# Designing a minibinder against ribosomal protein eL19

An arginine stands at the start of a helix near the C-terminal end of eL19, a protein of the large ribosomal subunit. It offers a binder a charged tip for salt bridges, a long stem for packing and a backbone available for hydrogen bonding. Around it lie other basic residues and a patch of leucines.

Target sequence: MNLKTQKRMSASILKVGEGKVWFDPERNEDIKKAITKNDVRDLIKQGAIVAKPIVGVSRARARKDAEQKRKGRGAGPGSRKGKKTARLPRKKEWMLKIRTQRRLLDLLKSTGRITSHIYGELRKKAKGGFFRSRRHIKMYVEDRGLIIKDGKK

Starting binder, a helical miniprotein of 89 residues: DEEEMQRLYKQFLELIKENSPNSPLLADLYMYVDDEDEDGRRKYNDAMRRLRERTPPSEKSERWFERLEKTLKRMRELLLEEEAKEEAQ

The predicted pose of the binder on its target:
């Protein structure tokens, strides 16, 4: 058994996220016996359950652009070749298509819905043009059972 | 449009970080966000229902859901628009 229920109730009462709830390890048995919100409130009064302090993280501001070359003059002034891309945007359409596919794959990996091994295979297939669309990827992973099921970690 | 999609994607990643224990449900929402058929819409609604069931109601959580739903709604619009452009070719 775990303290999931007690942590949820404590977070609600303290109005903080569950990750900010601290349980006193020496009072663990008392916390396990808490069934109602009143029980949890009593433990909070006793100091057995506390909201963790918010940790301020100072960001070192050491990244300023300390290296901007004061030279960078390009070569050609006014060498515009017209706007043919407005009529034939083939490269741009492919780039948008691949980015949409990669966003889906990256998200599925980062949330644990596919393994890193499968992610690598699918990303290579996407780069090679195997998938027609984001929907094709979705159908592919569902048909092959590549999605890690709900309730598994 | 690509710039907007990228901004929304980053916003969605931040929403996931703020609720990381529910990341699998959030991934389901993103996966089914652009479905128009009955089965896909049901899977989307089921993931949202499960997410709400796992989240105790509070002022903070309602604001989080508000941000989530706005982000997903706009992503859906952009994804469907992109698909319509591809079919027009």
């Amino acid at each position: 058994m775990n303290l999931k229920t007690q942590k949820r109730m404590s977070a609600s009462i303290l109005k903080v996220g569950e990750g900010k709830v601290w349980f006193d390890p020496e009072r663990n048995e008392d916390i396990k016996k808490a069934i109602t919100k009143n029980d949890v409130r009593d433990l909070i009064k006793q100091g057995a359950i506390v909201a963790k302090p918010i940790v301020g993280v100072s960001r070192a501001r050491a990244r300023k652009d300390a290296e901007q070359k004061r030279k960078g003059r390009g070569a050609g002034p006014g060498s515009r070749k017209g706007k043919k891309t407005a009529r034939l945007p083939r490269k741009k359409e492919w780039m948008l298509k691949i980015r949409t596919q990669r966003r889906l794959l990256d998200l599925l990996k980062s949330t644990g819905r596919i393994t890193s091994h499968i992610y690598g295979e699918l990303r290579k297939k996407a780069k090679g043009g195997f998938f027609r669309s984001r929907r094709h990827i979705k159908m592919y992973v569902e048909d092959r059972g590549l999605i890690i099921k709900d309730g598994k970690k | 449009d690509e710039e907007e999609m990228q901004r929304l994607y980053k916003q969605f990643l931040e929403l996931i970080k703020e609720n990381s224990p529910n990341s699998p449900l959030l991934a389901d929402l993103y996966m089914y966000v652009d479905d128009e058929d009955e089965d896909g819409r049901r899977k989307y609604n089921d993931a949202m229902r499960r997410l709400r069931e796992r989240t105790p109601p509070s002022e903070k959580s309602e604001r989080w859901f508000e941000r989530l739903e706005k982000t997903l709604k706009r992503m859906r619009e952009l994804l469907l628009e992109e698909e319509a452009k591809e079919e027009a070719q």

The arginine is target R134, and it meets binder Y30, M31, D34 and L79. Each candidate below carries one or more swaps made in the current lead, the best design so far. All structures and effects on binding are computed, and none has been tested by experiment.

## 1. R41M

The swap R41M, in binder helix 3, is predicted to be neutral. The arginine has no lasting contact with the target, and the methionine only grazes target K52, so the position appears to contribute little. The hydrogen bond from binder Q89 to target E93 disappears without evident cost. The starting design remains the current lead.

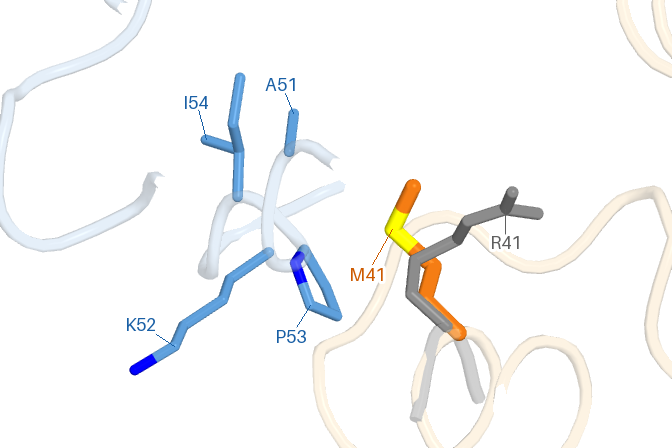
R41M near target A51, K52, P53 and I54, with the old side chain in gray, the new one in orange and target residues in blue. These views use one predicted model apiece and draw its polar contacts as dashes; the text follows the consensus of the predictions, so the two can differ.

## 2. L79F

L79F, in helix 4, ranks level with the current lead and is not kept. Phenylalanine rests against target R134 just as leucine does, which suggests that either hydrocarbon side chain suits the arginine's stem. The binder shifts, and its M31 gains contact with target I147 while losing a backbone hydrogen bond to R134.

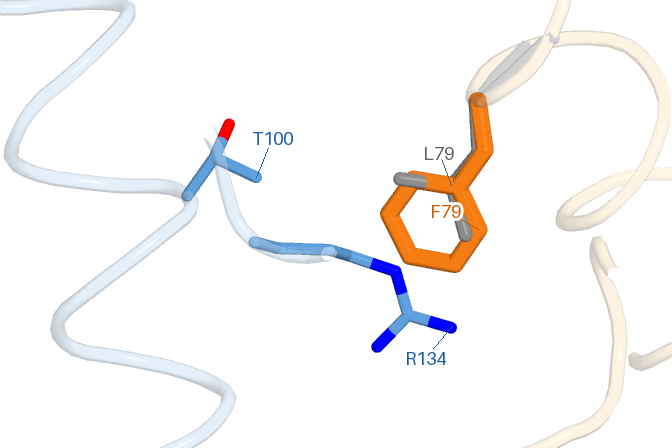
L79F beside target T100 and R134.

## 3. D28E

In helix 2, D28E is predicted to be harmless but brings no gain. Glutamate is one methylene longer than aspartate and keeps the salt bridge with target R113. The binder shifts, bringing its M31 against target E142 and I147, and the current lead stays as it is.

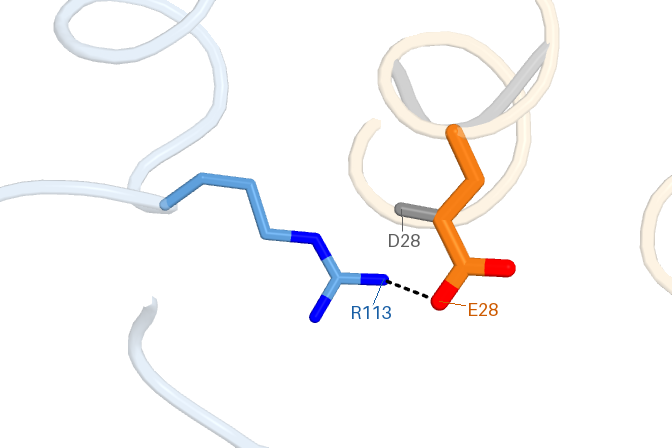
D28E beside target R113.

## 4. Y30F

The candidate with Y30F, in helix 2, is computed to be neutral and is set aside. Both rings lie against target L104 and L107, and both residues make a backbone hydrogen bond to target R134. The tyrosine hydroxyl therefore seems dispensable, as is reasonable for a side chain facing leucines.

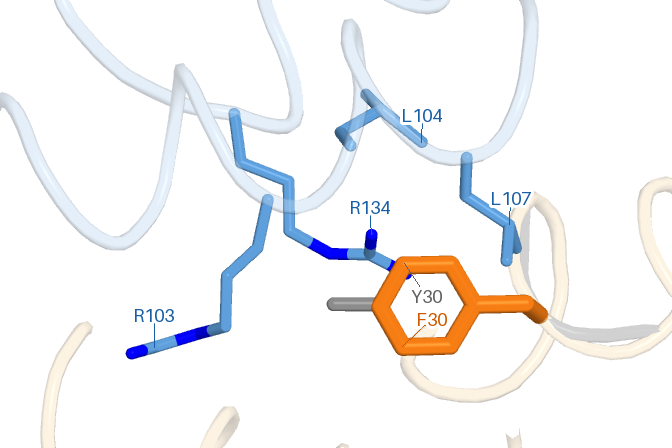
Y30F among target R103, L104, L107 and R134.

## 5. Y30D

Y30D is predicted to impair binding severely. Aspartate forms a salt bridge with target R134, but it gives up the packing on L104 and L107 and the backbone hydrogen bond, and the binder sits differently on the target. Comparison with Y30F points to the ring as the important feature: a small, charged side chain cannot cover the leucines, and the new charge pair apparently does not compensate.

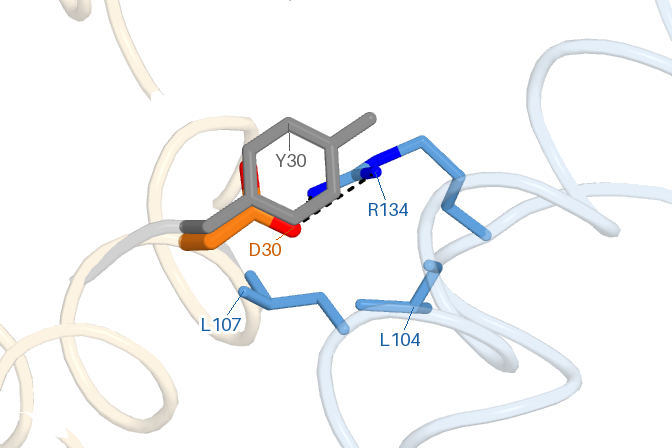
Y30D with target L104, L107 and R134.

## 6. Q6E and Y32F

Together, Q6E and Y32F leave the ranking essentially unchanged, and neither is carried forward. In helix 1, binder position 6 trades a hydrogen bond to target R103 for a salt bridge. In helix 2, position 32 loses its hydrogen bond to target E142 and most of its contact with K138. A gain may offset a loss, or both changes may be minor.

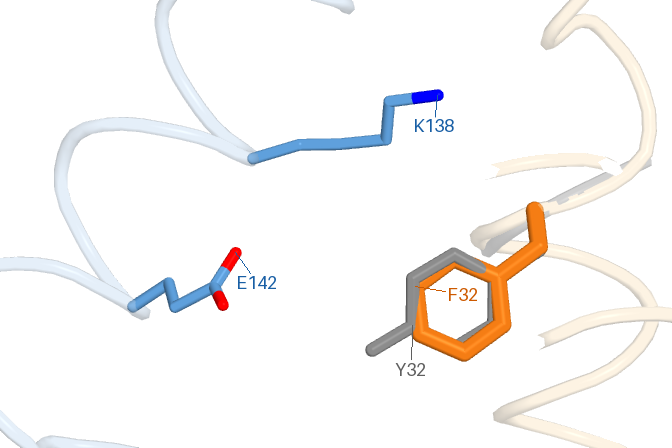
Y32F near target K138 and E142.

## 7. L79Q

L79Q is computed to be unfavorable. Glutamine still lies against target R134 and even adds a hydrogen bond to it, but the binder shifts and its E82 loses a hydrogen bond to target T100. Since leucine and phenylalanine do equally well here, the position probably prefers a nonpolar side chain. An amide must shed water to pack, and a new hydrogen bond may not repay that cost.

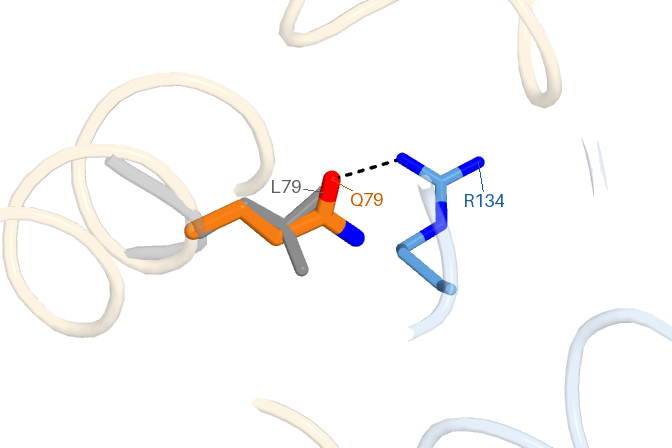
L79Q beside target R134.

## 8. Y30H and V33F

The helix 2 pair Y30H and V33F ranks far worse. In the current lead, binder Y30 covers target L104 and L107, while V33 only brushes target R134. The candidate cannot be placed reliably on the target, so its contacts cannot be interpreted. A smaller, more polar ring might suit the leucines poorly, or the phenylalanine might crowd the interface.

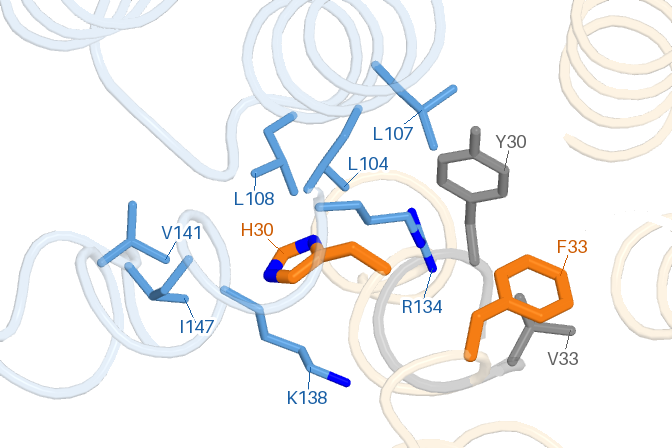
Y30H and V33F laid onto the current lead's pose, with target L104, L107, L108, R134, K138, V141 and I147.

## 9. D28F and Q89K

Combining D28F with Q89K is predicted to be neutral, and the current lead stands. Binder position 28 exchanges its salt bridge with target R113 for packing on R113 and I147. At the binder's C-terminus, lysine turns a hydrogen bond with target E93 into a salt bridge. Binder M31 and K43 gain contacts too, a reminder that added contacts need not improve a design.

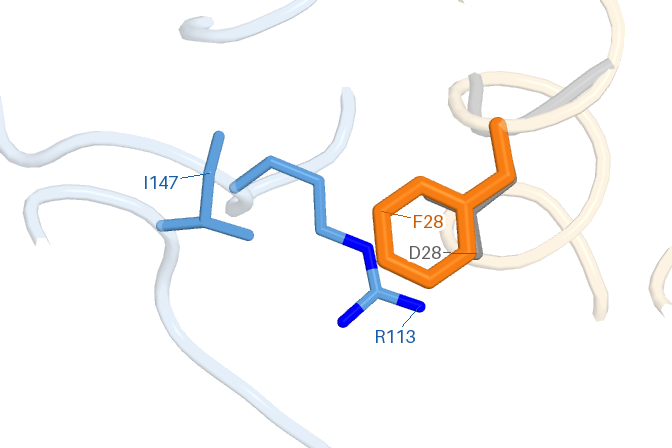
D28F beside target R113 and I147.

## 10. Y9L and R50Q

Y9L with R50Q is predicted to be strongly deleterious. Binder Y9, in helix 1, spans target R103 and L107 and hydrogen bonds to the R103 backbone, whereas leucine retains only the packing on R103. In helix 3, glutamine gives up the salt bridge from R50 to target D150. The binder shifts, and its Q6 also lets go of R103. Either the lost reach or the lost charge could account for the decline.

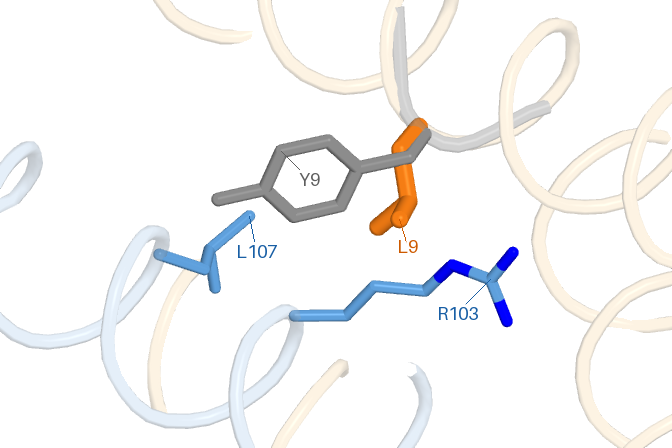
Y9L beside target R103 and L107.

## 11. M31Y and D34W

The candidate carrying M31Y and D34W ranks far below the current lead. In helix 2, tyrosine adds contacts with target L108 and E142 but loses the backbone hydrogen bond to R134. In the following loop, tryptophan merely leans on target R134 and K138, where aspartate forms salt bridges with both and a backbone hydrogen bond to R135.

Binder Y30 and Y32 also lose hydrogen bonds as the pose shifts. Removing an acid from this basic cluster is a plausible cause, although the bulk of either new ring may contribute.

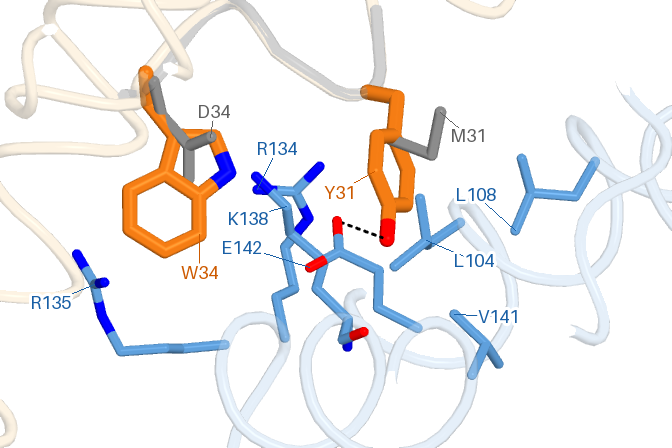
M31Y and D34W with target L108, R134, R135, K138 and E142.

## 12. L80Y

L80Y, in helix 4, is predicted to be harmful. Leucine makes only glancing contact with target R135, and tyrosine finds no stable partner. The binder shifts and its K43 pairs with target E142, but these contacts do not explain the result.

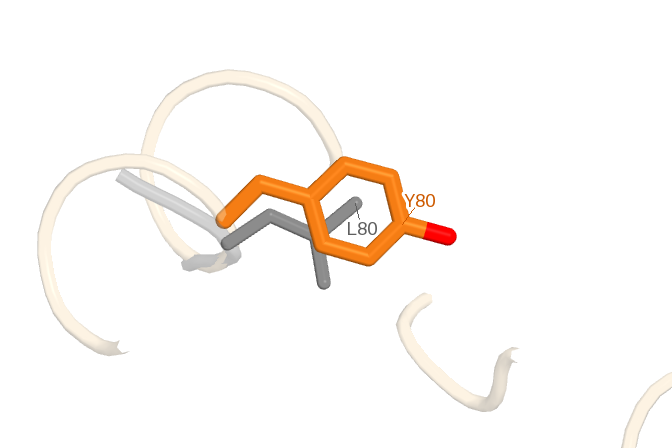
L80Y, with no target residue close enough to be drawn.

## 13. A27F and E82S

A27F and E82S together are computed to be highly unfavorable. Binder A27, in helix 2, sits against target T111, and phenylalanine extends that contact to L104, L107, L108 and R113. The binder moves, and its P24 parts from R113. In helix 4, serine loses the hydrogen bond from E82 to target T100. The ring may act as a wedge between closely fitted helices, but its effect cannot be separated from that of the serine.

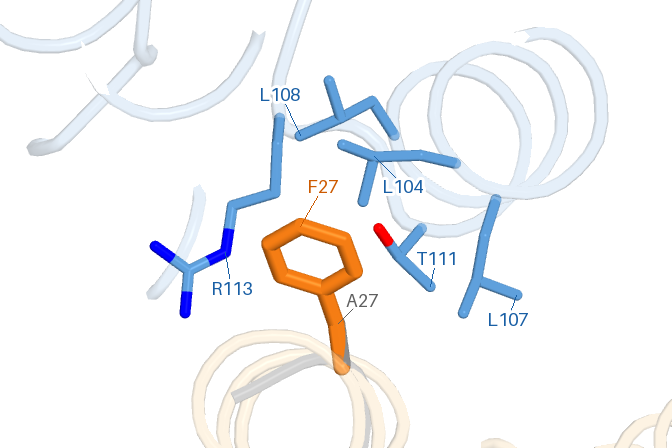
A27F among target L104, L107, L108, T111 and R113.

## 14. D1G

D1G, at the binder's N-terminus, is predicted to improve binding, and this candidate becomes the current lead. Neither aspartate nor glycine holds a contact with the target. Binder M31 gains packing on target I147, but that also occurs in neutral and worse candidates, so the contacts leave the improvement unexplained.

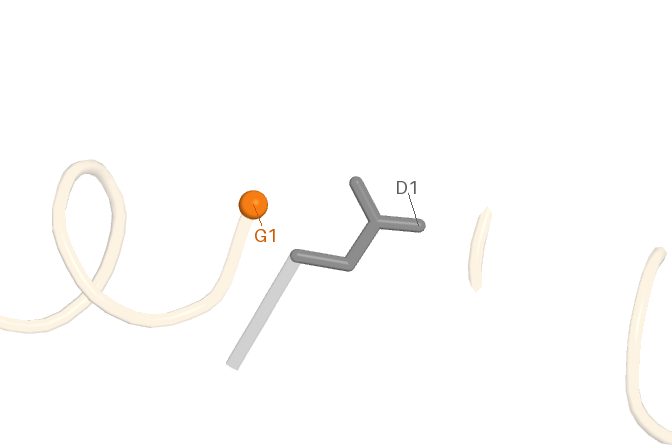
D1G, with no target residue near enough to show.

## 15. A27K and E83M

Added to the current lead, A27K and E83M are predicted to impair binding greatly. Lysine lies against target L107 instead of T111, while methionine in helix 4 gives up the salt bridge with target R135. As the pose shifts, binder I16 leaves L107 and binder S23 leaves T111. Both candidates that enlarge position 27 fare badly, which suggests limited room, but each also removes a polar contact from helix 4.

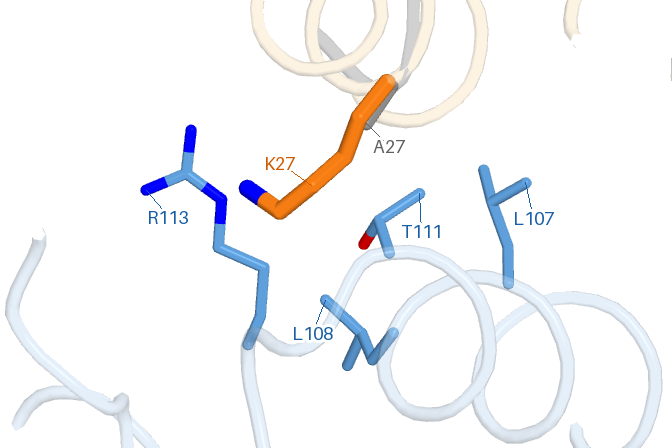
A27K with target L107, L108, T111 and R113.

## 16. P24K and E82Q

P24K with E82Q is predicted to be beneficial, and both swaps join D1G in the current lead. Near the start of helix 2, lysine keeps proline's contact with target R113 and extends it to G112. Glutamine at binder position 82 retains the hydrogen bond to target T100, packs against it and bonds to the backbone of L96. Unlike a carboxylate, its amide can donate a hydrogen bond to a backbone carbonyl.

Elsewhere, binder R54 pairs with target E26, and binder P56 and P57 settle on target W22. Neither swap is tested alone, so the gain belongs to the pair.

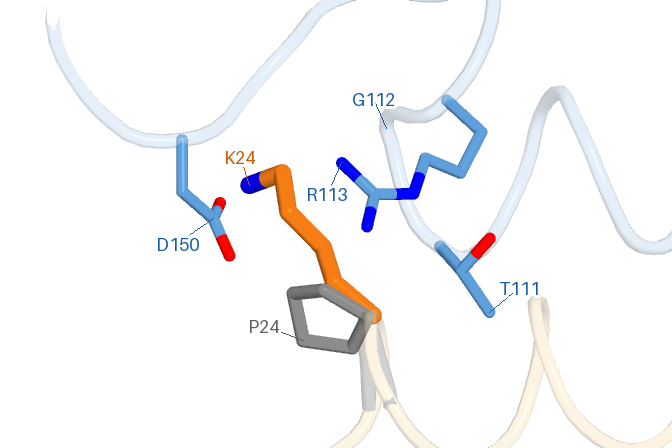
P24K near target T111, G112, R113 and D150.

## 17. K73A

K73A, in helix 4, is computed to be neutral and is not adopted. Lysine only skims target D65, and alanine has no persistent contact. Binder R54, P56 and P57 lose their contacts with target E26, W22 and K52, respectively, which suggests that these interactions carry little weight.

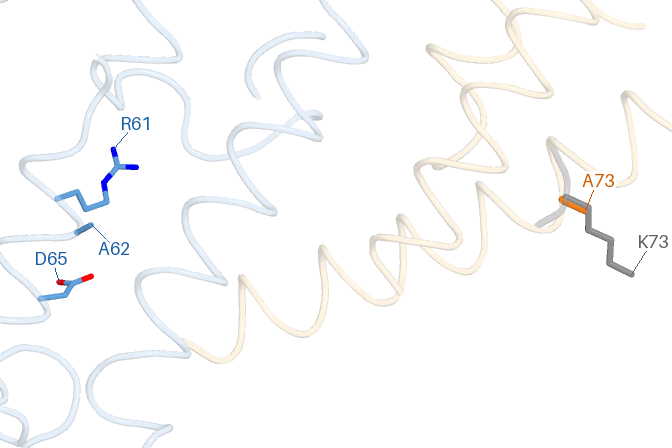
K73A near target R61, A62 and D65.

## 18. S23A and R41M

S23A with R41M ranks about the same as the current lead and is not kept. In helix 2, alanine sits against target T111 as serine does, so the hydroxyl seems unnecessary. Binder position 41 has no regular partner before or after. The shifted binder gains salt bridges to target R59 and E142 and loses its contacts with E26 and W22, again without a net penalty.

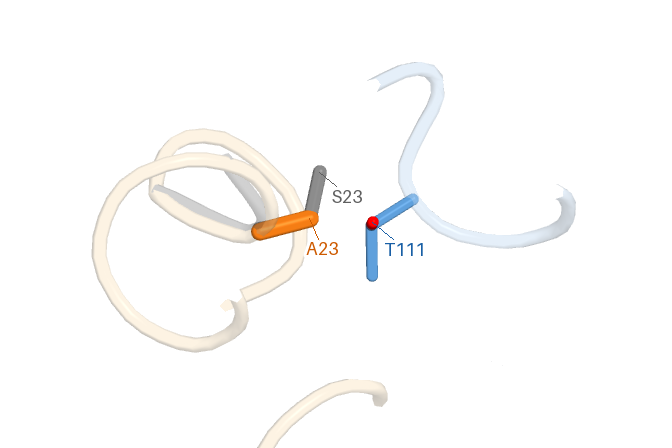
S23A beside target T111.

## The resulting design and what the target favors

The best design overall is candidate 16, which carries D1G, P24K and E82Q and ranks better than the starting binder.

Final sequence: GEEEMQRLYKQFLELIKENSPNSKLLADLYMYVDDEDEDGRRKYNDAMRRLRERTPPSEKSERWFERLEKTLKRMRELLLEQEAKEEAQ

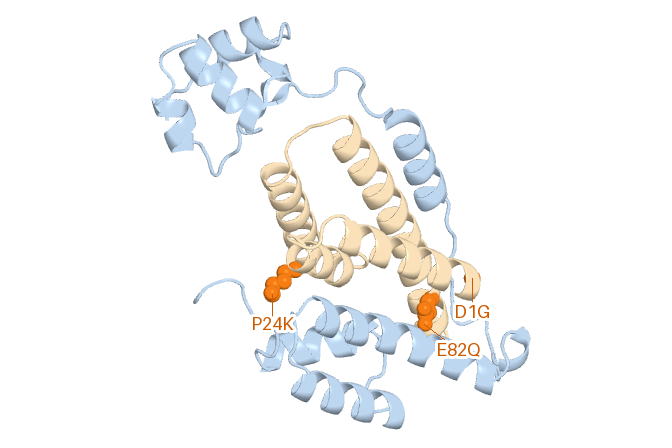
The final complex, with the target in pale blue, the binder in pale orange and side chains that differ from the start as orange spheres.

The predictions favor a binder that covers the target's leucine patch with aromatic rings and meets its basic residues with acids. At binder position 30, tyrosine or phenylalanine suits target L104 and L107, and at position 79, leucine or phenylalanine suits the stem of target R134. On the less direct evidence of paired swaps, the predictions favor keeping binder Y9 against target R103 and L107, a small residue at position 27 against target T111, and methionine at position 31. The same kind of evidence supports binder D34 and E83 at the basic cluster of target R134, R135 and K138, and binder R50 opposite target D150.

Glycine at binder position 1 and the combination of K24 and Q82 are predicted to be helpful, while positions 6, 23, 28, 32, 41, 73 and 89 tolerate the swaps tried. The predictions argue against aspartate at position 30, glutamine at 79 and tyrosine at 80. More tentatively, they argue against adding bulk at positions 27, 31, 33 and 34 or removing the acids that face the target's basic cluster.